The target is the bacterial peptide methionine sulfoxide reductase MsrA.

Target sequence: METVTFGGGCFWCTEAIFKRLKGVKSVVSGYAGGTTENPTYMQVSSGNTGHAEAIQIKFDPEIISFEKLLEVFFATHDPTTLNQQGADVGTQYRSVIFYHNDSKKQIAEKKIKPSFVTQIEPYKNFYPAEDYHQNYYDRNKDQNPYCTLVIDPKIQKLMKDFKKDLKYNP

Starting minibinder: QTYDEAMEEAAEKAAKNATTDKEFKRLFLKEQKKVYLKFGLVKSEEEFDELAKGMSASYMSFVLHEFFVKFKAAQ

Here is the predicted structure of the unmutated complex.
């Protein structure tokens, strides 16, 4: 079991995407890379904590590789817009990879293209977000238009481009 | 009063005084400005207004859904 921590815009989006992959054992939405300890959603949403909205993934490397996780990551968010993901503007929405070891740092660096603004930073902290943020897409997709307008297109792209990597969900 | 308490109070006040989603968003931004000035996150109303031009869609969606839509459904 290995760990990876990504920021790729609103963590509702990123969580929904990575939860659908084979070999992904858990996805936790949270806050990473900043200086405020034990931050709240309201604090992080100010853009002044230094934290990214992030997910922390536990995965089985015998089922899904870190390289595959990076392919999904870069295919399902815009890595070219500094401190922004679509209509979500702020440093908390930055494209960032928090590497847990040098091997993963080197792999991530090989995936960076000249147009990408994705930051590759050492992992230092992760604070789980409040419970009502966990599994947000699955709990609220029929009630919150953000899920339909912003998240569904990313899920559709995931299902089109990574069909063989998806969990079977009856 | 903490920052979090002030922000929750701002969202609740906007929810009580709004009848539409558009009105809620406008009222919430008005209250949020007061909190940002109080806690020193901005130095002036003009600084807040510039910040608000890039206000996060997911954050606004969160406050709208959790403080206005759910509140109105419970009435």
């Amino acid at each position: 079991m290995e760990t990876v921590t990504f920021g790729g815009g609103c963590f509702w989006c990123t969580e929904a995407i990575f939860k659908r992959l084979k070999g992904v054992k858990s996805v936790v939405s949270g806050y990473a890379g900043g200086t405020t300890e034990n931050p709240t959603y309201m604090q992080v949403s100010s853009g002044n904590t230094g934290h990214a909205e992030a997910i922390q993934i536990k995965f089985d490397p015998e089922i899904i590789s870190f390289e595959k996780l990076l392919e999904v990551f870069f295919a399902t968010h815009d890595p070219t817009t500094l401190n922004q993901q679509g209509a979500d503007v702020g440093t908390q929405y930055r494209s960032v990879i928090f590497y847990h070891n040098d091997s993963k740092k080197q792999i991530a660096e090989k995936k960076i293209k000249p147009s990408f603004v994705t930051q590759i930073e050492p992992y230092k902290n992760f604070y789980p977000a409040e419970d009502y943020h966990q599994n947000y897409y699955d709990r609220n997709k029929d009630q919150n238009p953000y899920c339909t307008l912003v998240i569904d297109p990313k899920i559709q792209k995931l299902m089109k481009d990574f069909k063989k990597d998806l969990k079977y969900n009856p | 009063q903490t920052y979090d308490e002030a922000m929750e109070e701002a969202a609740e006040k906007a929810a009580k005084n709004a009848t539409t989603d558009k009105e809620f968003k406008r009222l919430f931004l008005k209250e949020q400005k007061k909190v940002y000035l109080k806690f020193g996150l901005v130095k002036s109303e003009e600084e807040f207004d510039e910040l608000a031009k890039g206000m996060s869609a997911s954050y606004m969606s969160f406050v709208l859904h959790e403080f206005f839509v759910k509140f109105k459904a419970a009435q």

All structures and binding effects described here are computed predictions, not experimental measurements.

## Variant 1: position 56

What does S56→I do to the starting binder?

Predicted affinity is far lower. The binder's S56 sits in a loop, hydrogen bonding to target D88 and Y93 and resting against Y93. Isoleucine has no hydroxyl to offer these polar partners, which may explain the loss, though the variant has no reliable modelled pose.

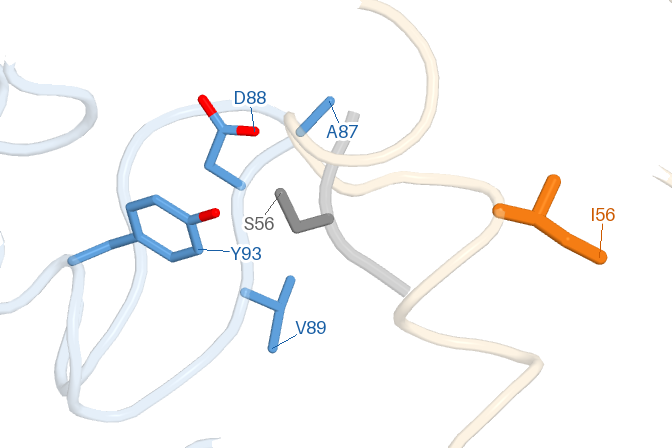
S56→I laid onto the earlier pose, with the old side chain in gray, the new one in orange, and target A87, D88, V89 and Y93 in blue. Throughout, dashed lines are the polar contacts of just the one model drawn; a bond that most other predictions lack is treated as absent in the text.

## Variant 2: positions 3, 4 and 61

How do Y3→L, D4→R and S61→V fare together?

They lower predicted affinity sharply. In binder helix 1, Y3 hydrogen bonds to the backbone of target M42, and D4 to target T40. In helix 4, S61 bonds to target N144. Leucine and valine side chains cannot make such bonds, and arginine reverses a charge, but with the new pose uncertain, no single mutation can be blamed.

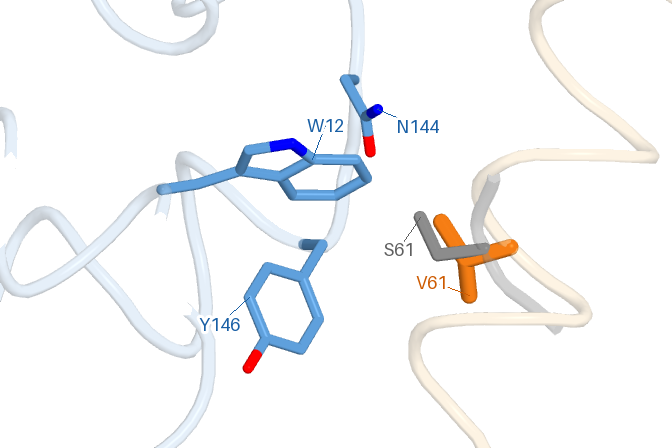
S61→V beside target W12, N144 and Y146.

## Variant 3: positions 54, 61 and 62

What follows from G54→L, S61→Y and F62→L?

Predicted affinity falls far below that of the running best, and no dependable pose emerges. The binder's F62, in helix 4, nestles among target W12, Y41, Y132 and H133. Leucine may fill this aromatic pocket poorly, while tyrosine at 61 may crowd target Y146. The loop residue G54 has only a glancing contact with target V89 to lose.

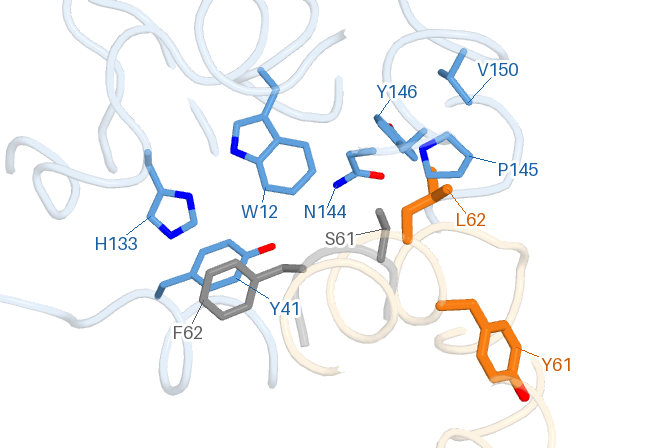
F62→L and S61→Y laid onto the earlier pose, near target W12, Y41, H133 and Y146.

## Variant 4: positions 36, 54 and 67

How does the binder respond to Y36→N, G54→S and F67→A?

Its predicted affinity is much lower. Y36 in helix 2 leans on target S46, and F67 in helix 4 on target M42. Removing both rings plausibly costs packing surface, although the variant cannot be placed reliably and the loop serine's share is unknown.

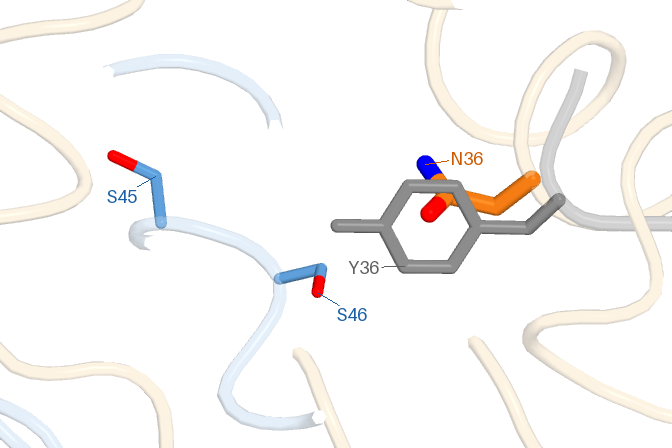
Y36→N overlaid on the earlier pose, beside target S45 and S46.

## Variant 5: positions 58, 62 and 65

What happens with S58→Y, F62→E and H65→Q, all in helix 4?

Predicted affinity drops steeply, leaving the pose unresolved. The binder's S58 fits against target C10 and Y146 and hydrogen bonds to target D88 and Y93, a site probably too tight for tyrosine. Glutamate at 62 would put a charge in the aromatic pocket. H65 only brushes the target around Y136 and N144.

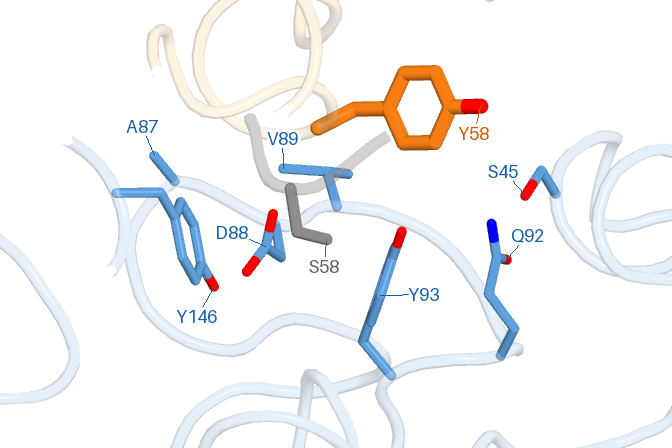
S58→Y laid onto the earlier pose, among target residues including D88, Y93 and Y146.

## Variant 6: position 19

What is the effect of T19→K?

Predicted affinity is about the same. Neither threonine nor lysine makes a lasting target contact from this binder loop, which probably explains why the added charge matters little. The mutation is not kept.

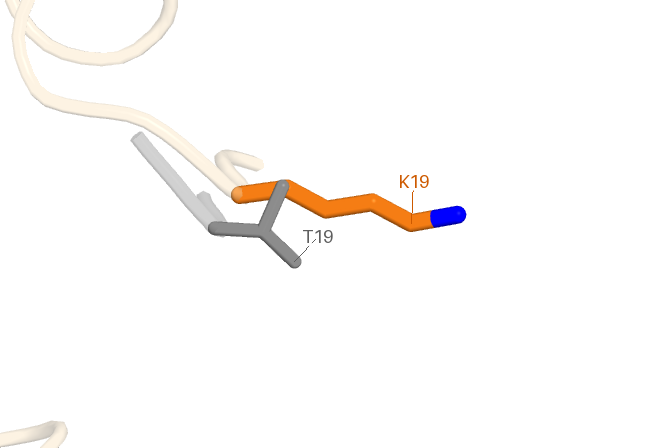
T19→K, with no target residue near enough to draw.

## Variant 7: positions 56, 57 and 61

Where do S56→D, A57→E and S61→Q leave the design?

They leave it with far lower predicted affinity and no trustworthy pose. In the running best, both S56 and the backbone of A57 hydrogen bond to target D88, and A57 also makes a backbone bond with target A87. New carboxylates so near the acidic D88 would likely be repelled. Glutamine at 61 also adds bulk beside target Y146.

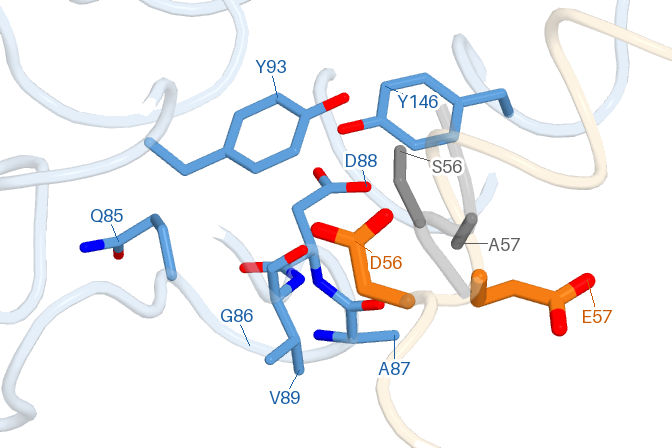
S56→D and A57→E overlaid on the earlier pose, near target A87, D88, Y93 and Y146.

## Variant 8: position 67

What does F67→I do on its own?

It makes predicted affinity much lower. The binder's F67 lies against target M42, and aromatic rings pair well with methionine's polarizable sulfur. Isoleucine is also hydrophobic, so the ring's shape or reach seems to matter, though there is no reliable new pose to confirm this.

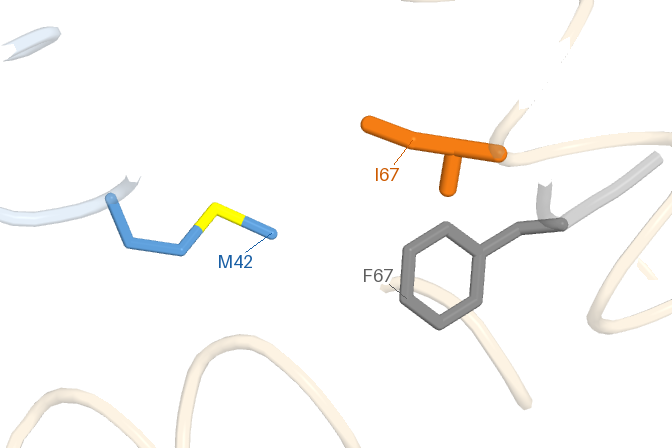
F67→I laid onto the earlier pose, next to target M42.

## Variant 9: positions 56, 57 and 58

What comes of the adjacent mutations S56→T, A57→P and S58→Y?

Predicted affinity is far lower, and the binder sits differently. T56 only grazes target Y93, P57 has no stable contact, and Y58 rests on target D88 and Y146. All the hydrogen bonds from this stretch are gone. Proline's lack of a backbone NH and tyrosine's bulk are both plausible causes.

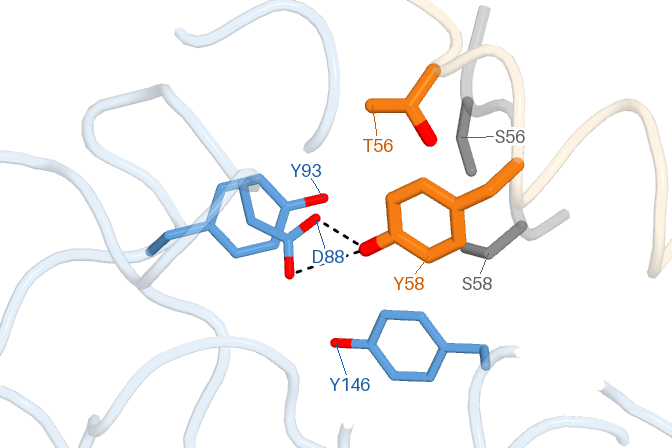
S58→Y and S56→T near target D88, Y93 and Y146, with the old binder laid onto the new pose.

## Variant 10: positions 36, 41 and 56

How do Y36→F, L41→K and S56→E compare with the running best?

They give much lower predicted affinity, with no settled pose. Glutamate at 56 would replace a hydrogen bond to target D88 with a like charge, a likely penalty. The other mutations may contribute, since binder Y36 touches target S46 and the loop residue L41 skims target S46 and N48.

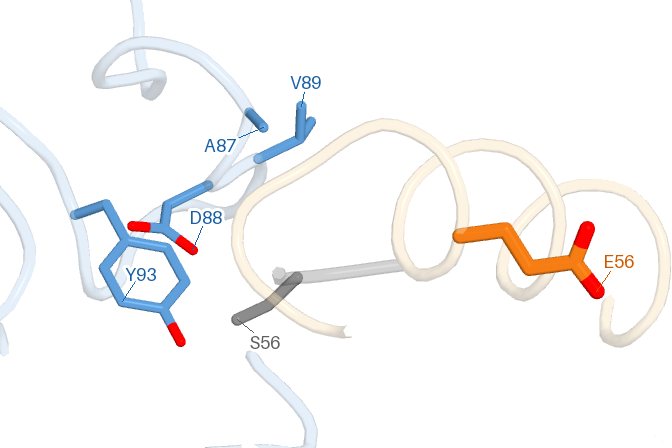
S56→E overlaid on the earlier pose, with target A87, D88, V89 and Y93.

## Variant 11: position 59

What does Y59→H change?

Predicted affinity is lower. In binder helix 4, Y59 packs against target Y41, M42 and S45. Histidine keeps the S45 contact and hydrogen bonds to Y41, but no longer packs against Y41 or M42. The new bond apparently does not make up for a smaller, more polar ring. The starting design remains the running best.

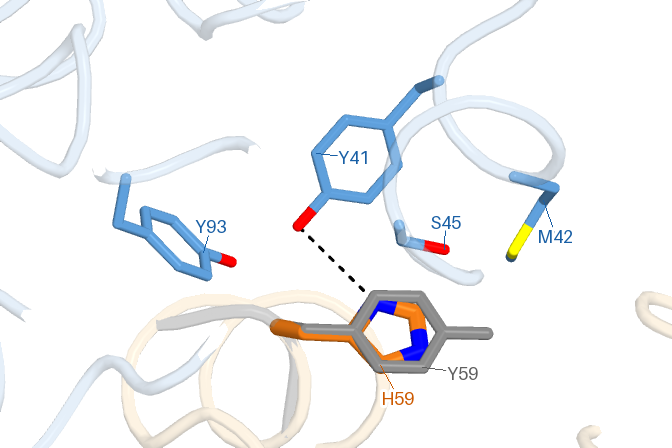
Y59→H among target Y41, M42, S45 and Y93.

## Variant 12: positions 59, 61 and 69

What results from Y59→F, S61→A and V69→P?

Predicted affinity is higher, and all three mutations pass into the new running best. F59 keeps the packing against target Y41, M42 and S45, suggesting that the hydroxyl is dispensable. A61 gives up the bond to target N144 but touches target W12 as well as Y146, rings that suit a small nonpolar group. Position 69, in helix 5, has no persistent target contact before or after.

Elsewhere, binder F62 gains contact with target M42, binder H65 meets target P145, and binder E66 hydrogen bonds to target Y132. The improvement cannot be assigned to any one mutation.

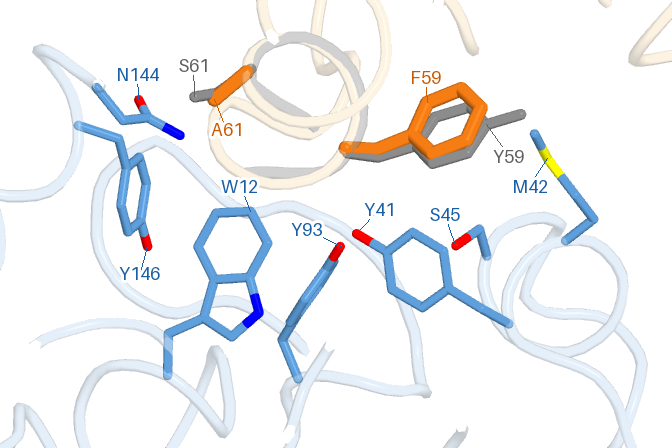
Y59→F and S61→A with target W12, Y41, M42, S45, N144 and Y146.

## Variant 13: positions 4, 7 and 36

How does this running best take D4→N, M7→F and Y36→V?

Predicted affinity falls a long way, and the pose becomes uncertain. Beforehand, binder D4 bonds to target T40, M7 in helix 1 touches target M42, and Y36 meets target S46. Asparagine may weaken the first contact and the short valine may lose the last, but the effects cannot be separated.

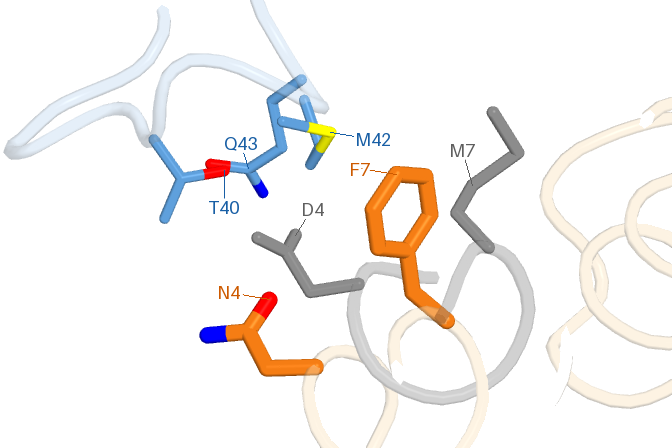
D4→N and M7→F beside target T40, M42 and Q43.

## Variant 14: positions 55, 66 and 67

What about M55→A, E66→M and F67→T?

The result is far lower predicted affinity, without a dependable pose. Methionine cannot reproduce the hydrogen bond from binder E66 to target Y132, and threonine removes the ring beside target M42. Given F67→I, that last change might suffice. The loop residue M55 scarcely reaches target A87.

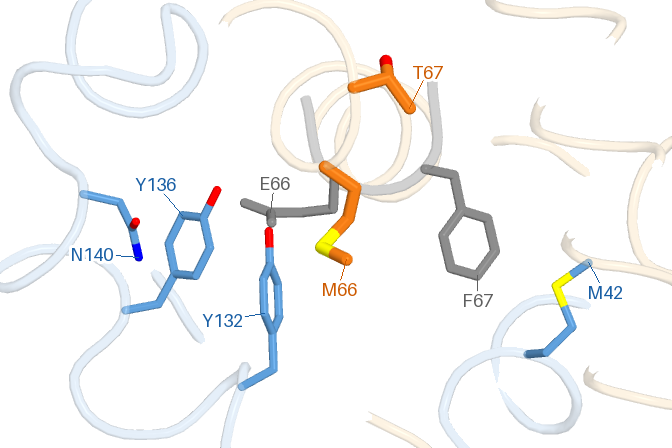
E66→M and F67→T with target M42, Y132, Y136 and N140.

## Variant 15: positions 7, 41 and 56

What do M7→F, L41→N and S56→N do in combination?

They lower predicted affinity. F7 still touches target M42, and N41 makes new hydrogen bonds to target S46 and N48. However, N56 loses serine's hold on target D88 and Y93, binder A57 loses its backbone bonds to target A87 and D88, and binder F59 parts from target M42. These losses appear to outweigh the gains in the other loop.

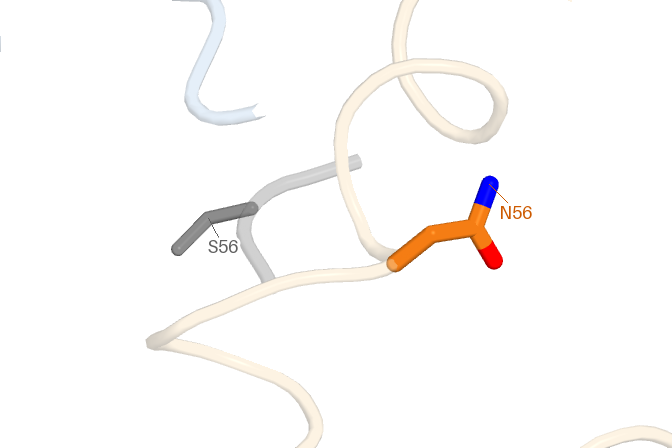
S56→N with the old binder laid onto the new pose and no target residue close enough to draw.

## Variant 16: positions 4, 58 and 67

How does a variant with D4→F, S58→T and F67→D perform?

Its predicted affinity is much lower, and its placement is unclear. Phenylalanine cannot keep the bond to target T40, and aspartate is a poor partner for the nonpolar target M42. Threonine retains a hydroxyl at 58, but its extra methyl may crowd target C10 or Y146. Any of these could contribute.

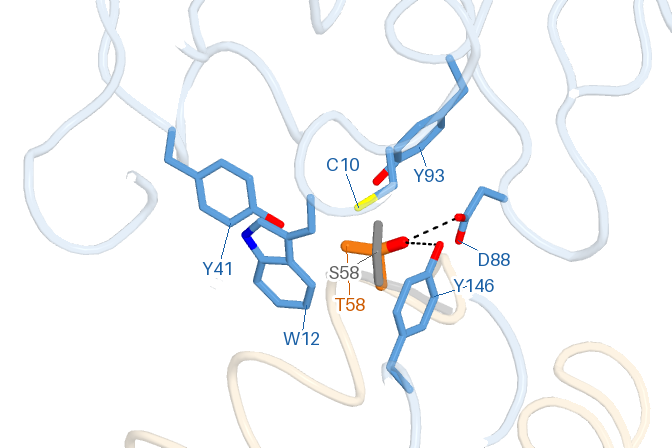
S58→T among target C10, W12, Y41, D88, Y93 and Y146.

## Variant 17: positions 4, 62 and 67

What is the outcome of D4→S, F62→W and F67→I?

Predicted affinity is far lower, with no reliable pose. Tryptophan may be too large for the pocket around target W12 and Y41, and serine may not reach target T40. Yet F67→I alone is very costly in the starting design, so this variant says little about the other two mutations.

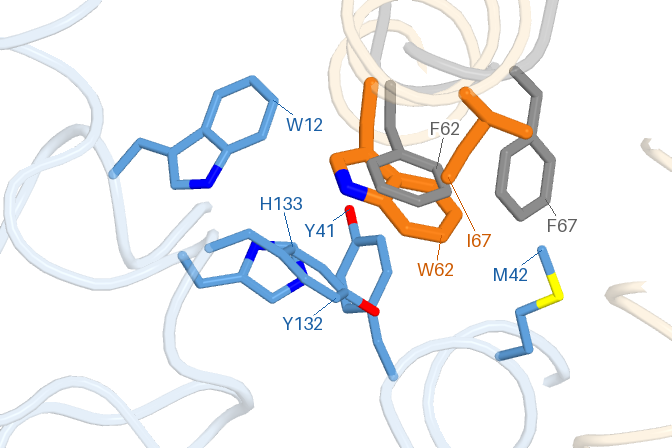
F62→W and F67→I with target W12, Y41, M42, Y132 and H133.

## Variant 18: position 54

What happens with G54→K?

Predicted affinity is higher, and the mutation joins the running best. Glycine in this binder loop only brushes target A87 and V89, whereas lysine packs against V89. Its long hydrocarbon stem probably supplies useful surface, and its charge may suit the nearby target D88, though no salt bridge is seen. Binder H65 loses its contact with target P145.

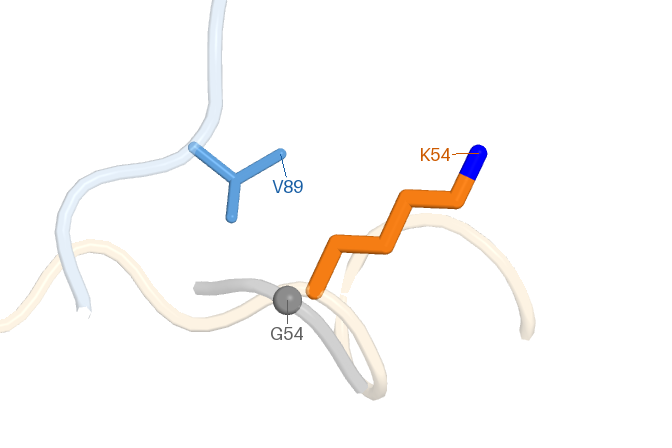
G54→K beside target V89.

## What this target wants

Which design is best overall?

It is variant 18, carrying G54→K, Y59→F, S61→A and V69→P. Its predicted affinity is far higher than that of the starting design, and its interface is modelled with confidence.

Final sequence: QTYDEAMEEAAEKAAKNATTDKEFKRLFLKEQKKVYLKFGLVKSEEEFDELAKKMSASFMAFVLHEFFPKFKAAQ

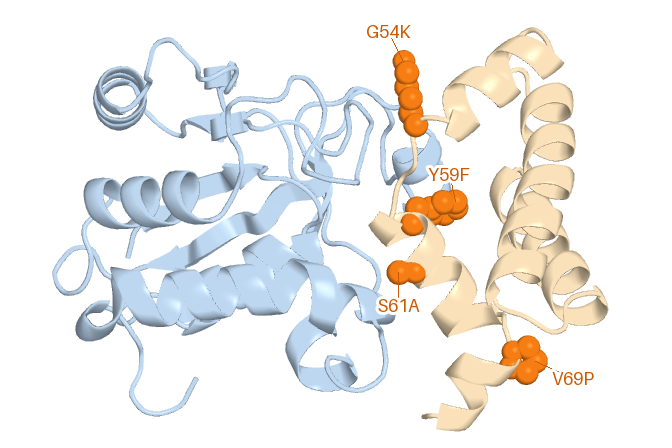
The whole final complex, with the target in pale blue, the binder in pale orange and the side chains that differ from the start as orange spheres.

What do the predictions favor in a binder for MsrA?

They favor small residues at binder positions 56 to 58. S56 hydrogen bonds to target Y93, the A57 backbone to target A87 and D88, and S58 to target D88 and Y93. Nearby, lysine at 54 reaches target V89, and alanine at 61 fits against target Y146.

They also favor phenylalanine at 59, 62 and 67. These rings gather around target M42, with F62 also filling the pocket of target W12, Y41, Y132 and H133. Around this core, binder Y3, D4 and M7 hold target T40, M42 and Q43, while the polar binder residues H65 and E66 bond to target Y132. Binder Y36 and F71 rest on target S46 and P145, respectively.

The clearest things to avoid, each tested alone, are isoleucine at 56 or 67 and histidine at 59. Combined mutations also argue, less directly, against acidic side chains near target D88, larger residues at 56 to 58 or 61, and replacing F62.